# Fitting a minibinder to the strand edge of a HalOD1 domain

A protein surface made of a β-strand and neighbouring helices poses two chemical problems. The strand's backbone needs hydrogen-bond partners in the correct register, while nearby nonpolar side chains need cover that leaves no polar group stranded. Here that surface belonged to a HalOD1 output domain-containing protein from an unclassified Halobaculum, and the binder was a 93-residue miniprotein. All structures and binding effects below, however plausible, were computed rather than measured.

Target sequence: MSQDATVVRTAGDDACRAVIDAVAAARGVRPIDLDTPLYEAVDPDALRALFPADGRPSATTVEFAWTDCLVTVADGGRVTVTRTGSR

Starting binder: MIRVEDHFKVPKEKAEEFRKILIKIAKDFGFKESQIRSRDEGDDKIFVLSASAKPKLSKELLEKMRKVRKKGEKYARQFYKELGLPPPPPPSN

Co-folded model of the target and the binder:
């Protein structure tokens, strides 16, 4: 089992874009090459509502699986992606 | 599965009082006591409300958590003021 690459991004203007970019980077592909849309893993409007572009600090953490990645969004928009290895 | 967590920081001197308050607020919005855990962090106690959703994170769940957060943060801030302390930074993840 691999422990996997970890990518960190700051959300900036759009938490959903940050998640997409971070997962693409963790998988070593361009965002356009991702086969699974984000909305199948998480409601994009809900994610943006939790982490709005105003950059305010937040005590909320969201964690979800998307593709073979574990995505965590915390600290007002800090995105951490860990690609979980296959067996 | 999707996991959402909110964190509340309070002074240790007020931790047991806050625990009772947070449990009551959380139950009012449909959360269970088992969804609340805590840890020590220096002179503070960190309470964590955790919820899961499948297959997707719903706006309804997020609104309930936001309401608990709003009410809980009011009490947490008040406890720091009562002790003459500055408000703390948000808890670490």
């Amino acid at each position: 089992m691999s422990q996997d690459a970890t990518v960190v991004r700051t959300a900036g203007d759009d938490a959903c874009r940050a998640v997409i970019d971070a997962v693409a980077a963790a998988r070593g592909v361009r965002p356009i090459d991702l086969d699974t849309p984000l909305y199948e893993a998480v409601d994009p409007d809900a994610l943006r509502a939790l982490f709005p572009a105003d950059g305010r600090p937040s005590a909320t953490t969201v964690e979800f699986a998307w593709t073979d990645c574990l995505v965590t969004v915390a600290d007002g928009g800090r995105v951490t992606v860990t690609r979980t290895g296959s067996r | 599965m999707i996991r959402v967590e909110d964190h509340f920081k309070v002074p240790k001197e007020k931790a047991e009082e806050f625990r009772k308050i947070l449990i009551k607020i959380a139950k009012d919005f449909g959360f269970k006591e088992s969804q609340i855990r805590s840890r020590d962090e220096g002179d503070d106690k960190i309470f964590v409300l955790s919820a899961s959703a499948k297959p997707k994170l719903s706006k309804e769940l997020l609104e309930k958590m936001r309401k608990v957060r709003k009410k809980g943060e009011k009490y947490a801030r008040q406890f720091y003021k009562e002790l003459g302390l500055p408000p703390p930074p948000p808890p670490s993840n």

In the starting model, the binder's first strand paired with the target from Ala59 to Glu63. The binder's Leu57 rested on target Val42, and its Leu62, in helix 2, covered target Ala46 and Leu50. Each round edited the best design so far and was compared with it.

## Helix 1 and the paired strand

Round 1 put glutamine in place of the binder's Lys20, a helix 1 residue with no lasting target contact. The edit was predicted to be harmless and was not kept. Glutamine was equally out of reach, and small contact shifts elsewhere made no evident difference.

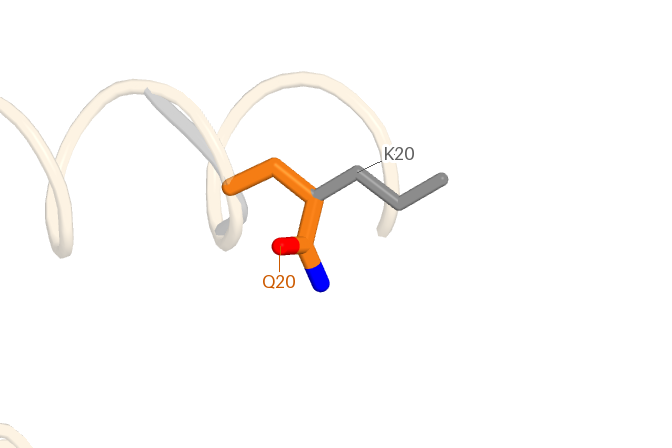
Glutamine in place of binder Lys20, with the old binder overlaid on the new pose and no target residue near enough to draw; close-ups show old side chains in gray, new ones in orange and target residues in blue. Throughout, dashed lines are the polar contacts of just the one model drawn; a bond that most other predictions lack is treated as absent in the text.

Round 2 tried phenylalanine in place of the binder's His7, a strand residue hydrogen-bonded to the backbone of target Ala59. Computed binding held steady, so histidine stayed. Phenylalanine preserved the backbone pairing and lay against Ala59, apparently an even trade of polar for nonpolar contact.

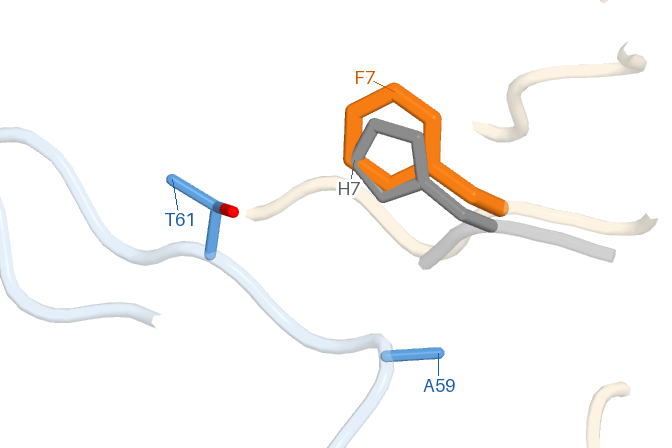
Phenylalanine in place of binder His7, with target Ala59 and Thr61.

Round 3 combined proline in place of the binder's Glu5, threonine in place of Asp6 and leucine in place of Lys56. Glu5 had paired with the backbone of target Thr61, Asp6 had hydrogen-bonded to target Thr60, and Lys56, in a loop, had grazed target Tyr39 and Glu40. The result was a poorer predicted binder and was discarded. It could not be placed reliably on the target. Proline, lacking the backbone NH used in strand pairing, was the likeliest cause, though it was not tested alone.

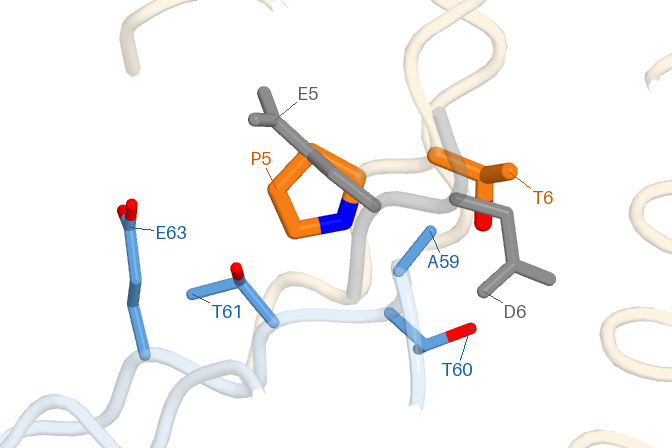
Proline and threonine in place of binder Glu5 and Asp6, with target Ala59, Thr60, Thr61 and Glu63.

Round 4 placed alanine in place of the binder's Arg3, which met target Glu63 through backbone pairing, side-chain contact and a salt bridge. Computed binding went down, and the edit was dropped. The binding geometry became uncertain, perhaps because alanine offers little cross-strand contact and only weakly favors a strand.

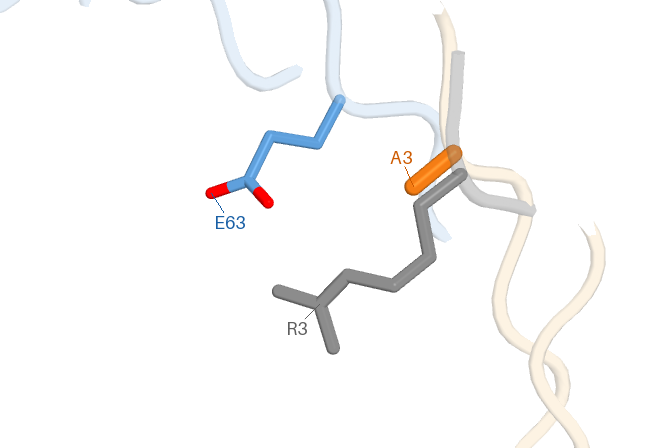
Alanine in place of binder Arg3, with target Glu63.

## The surface around the target's Ala59 and Thr60

In round 5, valine stood in place of the binder's Arg69, which reached from helix 2 to hydrogen-bond with target Thr60. The variant scored level with the best design so far and was set aside. Valine only brushed target Ala59, suggesting that the arginine's bond was dispensable.

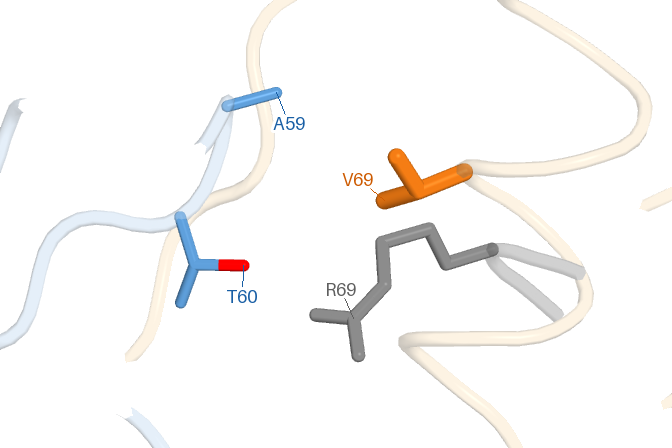
Valine in place of binder Arg69, with target Ala59 and Thr60.

Round 6 returned to the binder's His7, the backbone partner of target Ala59, with serine in its place. This was predicted to be harmless, and histidine again remained. Serine made only faint contact with Ala59, so pairing at this end of the strand seemed to contribute little.

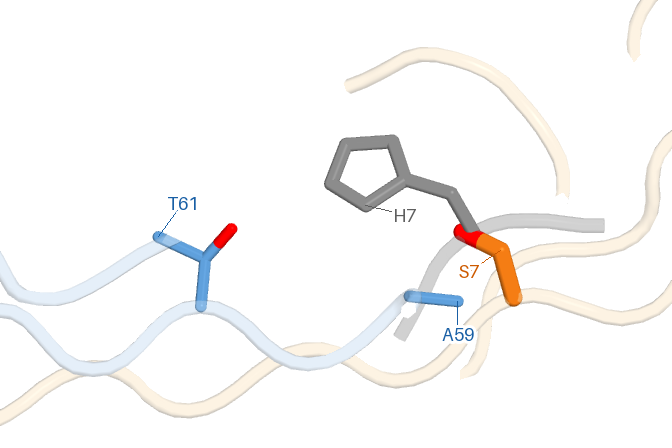
Serine in place of binder His7, with target Ala59 and Thr61.

Round 7 edited the binder's loops, with proline in place of Lys56, leucine in place of Pro90 and aspartate in place of Asn93. Lys56 had skimmed target Tyr39 and Glu40, Pro90 had no stable partner, and Asn93 had lightly touched target Thr61, Ala74 and Asp75. Computed binding was essentially unchanged, and none was kept. The new proline settled on target Val42, while the leucine and aspartate found no lasting contact.

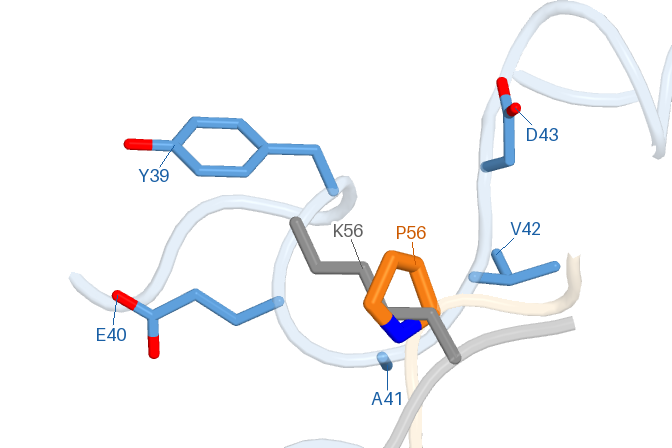
Proline in place of binder Lys56, with the target stretch from Tyr39 to Asp43.

Round 8 brought glutamate in place of the binder's Arg3, glutamine in place of Glu5 and valine in place of Pro91. The first two had paired with target Glu63 and Thr61, and Pro91 had grazed target Ala59. The variant was about as good a predicted binder and was not adopted. Backbone pairing survived, even with the new glutamate near the like charge of target Glu63, and valine brushed target Ser58 and Asp75. The salt bridge was thus dispensable in this combination, hinting that alanine had lacked length more than charge.

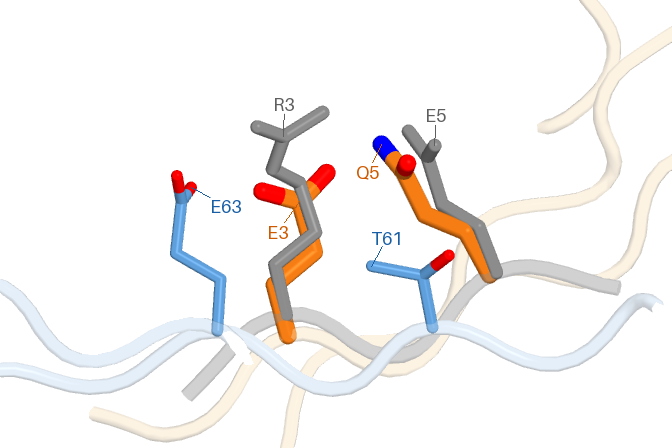
Glutamate and glutamine in place of binder Arg3 and Glu5, with target Thr61 and Glu63.

Round 9 used leucine in place of the binder's Arg3, proline in place of Glu5 and tryptophan in place of Leu57, whose respective target partners were Glu63, Thr61 and Val42. It scored far below the best design so far and was rejected. No trustworthy complex emerged. Proline in the strand was again suspect, but the bulky tryptophan or the loss of a polar side chain at position 3 could have contributed.

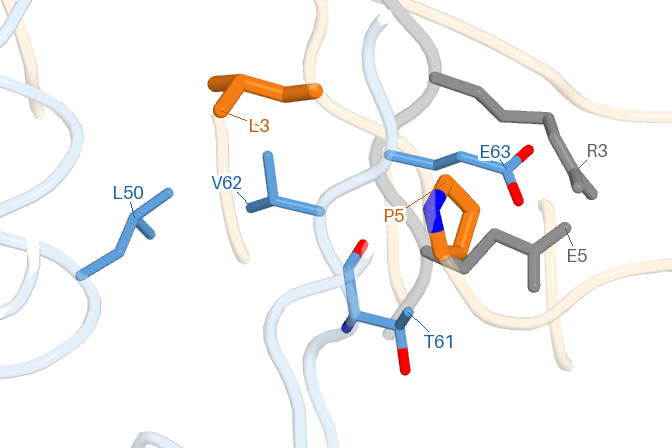
Leucine and proline in place of binder Arg3 and Glu5, with target Leu50, Thr61, Val62 and Glu63.

Round 10 tested glutamine in place of the binder's Asp6, which lay against target Thr60 and hydrogen-bonded to it. The edit was predicted to be neutral and was not retained. Glutamine fitted less closely but kept the hydrogen bond, which evidently needed no negative charge.

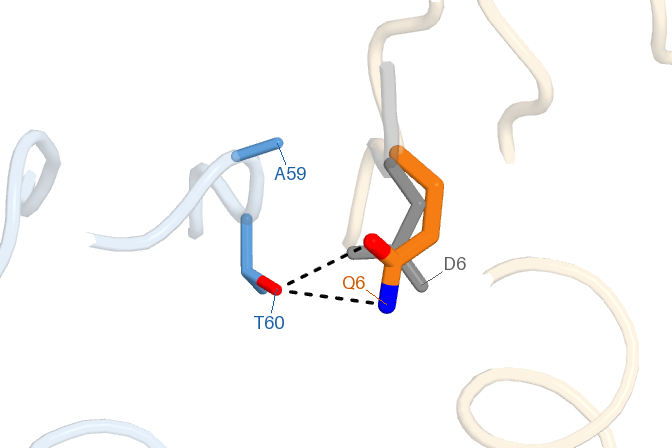
Glutamine in place of binder Asp6, with target Ala59 and Thr60.

## Contacts of the binder's termini

Round 11 put glutamine in place of the binder's C-terminal Asn93, which lay in loose contact with target Thr61, Ala74 and Asp75. Computed binding went up, and this became the best design so far. Glutamine hydrogen-bonded to the target backbone at Ser58, Ala59 and Asp75 and nestled against Ala59 and Ala74. Its extra methylene probably supplied reach that asparagine and aspartate lacked.

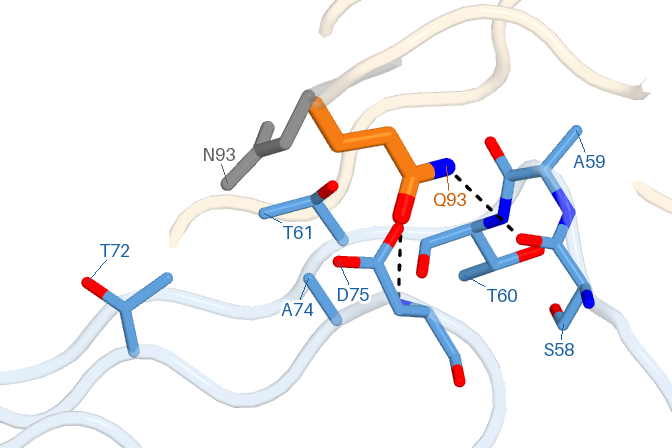
Glutamine in place of binder Asn93, with target residues including Ser58, Ala59, Ala74 and Asp75.

Round 12 introduced asparagine in place of the binder's Ile2, which began the first strand and leaned on target Val42. The result was a much better predicted binder and was carried forward. Asparagine lay against target Phe64 and hydrogen-bonded to the backbone of Ala65, plausibly securing the end of the strand as isoleucine's side chain could not. Elsewhere, the binder's Asp6, Lys56 and Lys59 gained contact with target Thr60, Ala41 and Asp43, respectively, while its Leu57 lost contact with target Ala46. Some of the benefit may have come from this resettling.

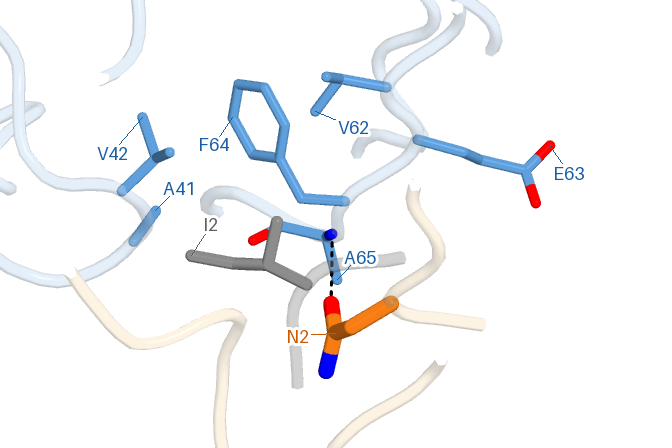
Asparagine in place of binder Ile2, with target residues including Val42, Phe64 and Ala65.

## Strand 1 and helix 2

Round 13 tried leucine in place of the binder's Val4, which sat against target Val62. The edit was predicted to be harmful, so valine stayed. Though larger, leucine only grazed target Leu50, Thr60, Thr61 and Val62. A compact, β-branched side chain probably suited both the space and the strand better.

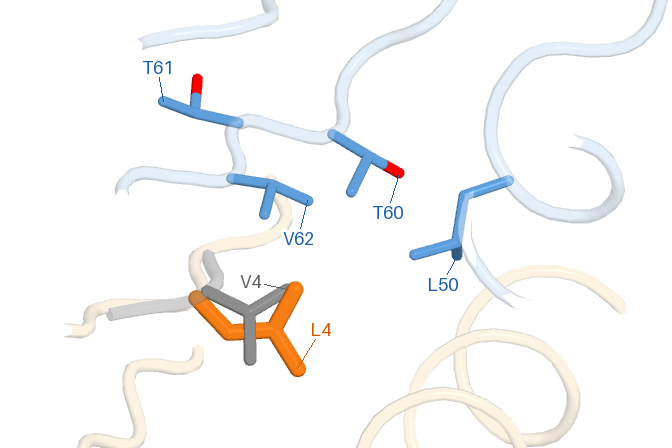
Leucine in place of binder Val4, with target Leu50, Thr60, Thr61 and Val62.

Round 14 combined asparagine in place of the binder's Asp6, phenylalanine in place of His7 and aspartate in place of its own Glu63. Asp6 and His7 had hydrogen-bonded to target Thr60 and Ala59, while the helix 2 glutamate had no lasting partner. The variant scored above the best design so far, and all three edits were kept. Asparagine retained the Thr60 bond, phenylalanine paired with and covered Ala59, and aspartate brushed target Ala46. The binder's Pro91 also closed onto target Ala59, and its Gln93 bonded to the backbone of target Thr60. Removing a negative charge at position 6 may have helped against this acidic target, but glutamine there had been neutral, as had phenylalanine alone at 7, so no single edit could be credited.

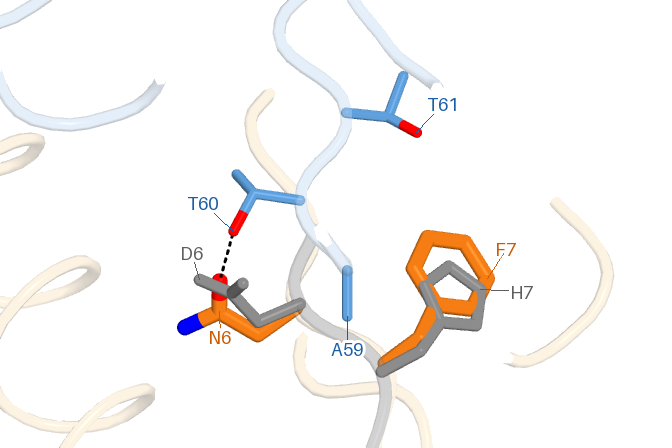
Asparagine and phenylalanine in place of binder Asp6 and His7, with target Ala59, Thr60 and Thr61.

Round 15 had glutamine in place of the binder's Arg69, which by then lay along target Leu50 and hydrogen-bonded to its backbone and to Ser58 and Thr60. Computed binding hardly moved, and arginine remained. Glutamine merely rested on target Ala59, and the contacts did not explain why losing those bonds cost so little.

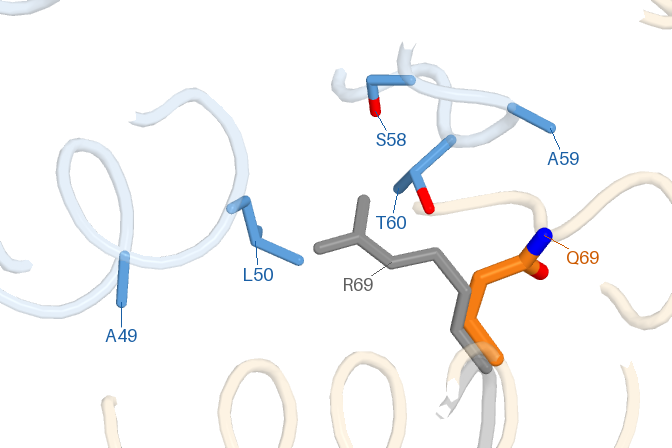
Glutamine in place of binder Arg69, with target Ala49, Leu50, Ser58, Ala59 and Thr60.

Round 16 set arginine in place of the binder's Glu5, the backbone partner of target Thr61. This charge reversal was predicted to be harmless and was not kept. Arginine maintained the pairing and added a salt bridge to target Glu63, while the binder's Gln93 lost its bond to target Thr60. An exposed salt bridge competes with water and may have been worth little.

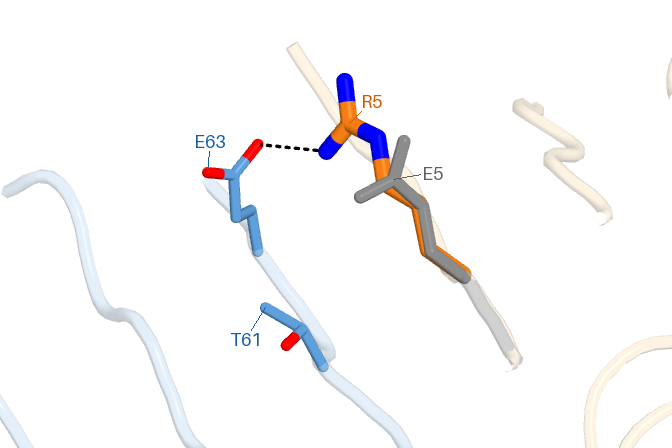
Arginine in place of binder Glu5, with target Thr61 and Glu63.

Round 17 restored glutamate in place of the binder's Asp63, which lightly touched target Ala46. The two versions scored alike, and aspartate stayed. Glutamate made no lasting contact, implying that round 14 owed its gain mainly to the strand edits.

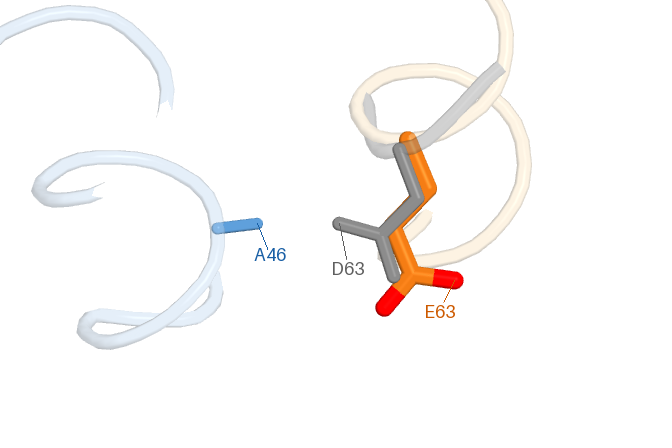
Glutamate in place of binder Asp63, with target Ala46.

## What the target asks of a binder

The best design overall came from round 14 and carried Asn2, Asn6, Phe7, Asp63 and Gln93. It was a far better predicted binder than the start, with a confidently modelled interface.

Final binder: MNRVENFFKVPKEKAEEFRKILIKIAKDFGFKESQIRSRDEGDDKIFVLSASAKPKLSKELLDKMRKVRKKGEKYARQFYKELGLPPPPPPSQ

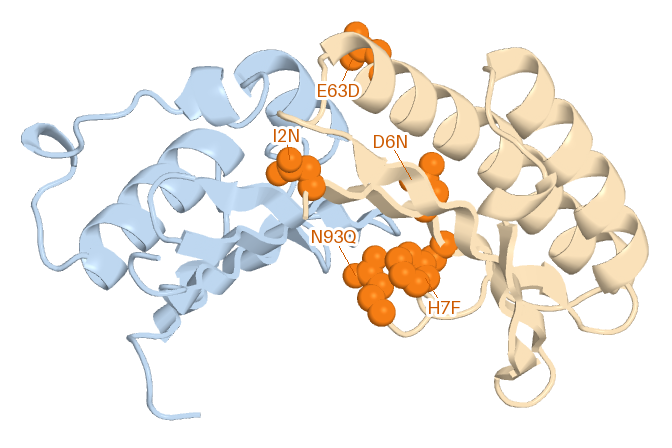
The final complex, with the target in pale blue, the binder in pale orange and side chains that differ from the start as orange spheres.

The predictions favored an unbroken binder strand paired with the target's Ala59 to Glu63, with amide side chains at both ends of the binder. Asn2, reaching the backbone of target Ala65, gave the largest gain, and Gln93 reached the target backbone near Ser58 and Asp75. Within the strand, they favored a long polar residue at position 3, compact valine at 4 against target Val62, and asparagine at 6 together with phenylalanine at 7. The binder's Leu62 and Arg66 covered the target helix around Leu50, but neither was varied.

Binder positions 5 and 69 tolerated quite different side chains, and an added salt bridge brought no predicted gain. The edits to avoid were alanine at 3, leucine at 4 and probably proline at 5, each of which seemed to weaken the fit between the paired strands.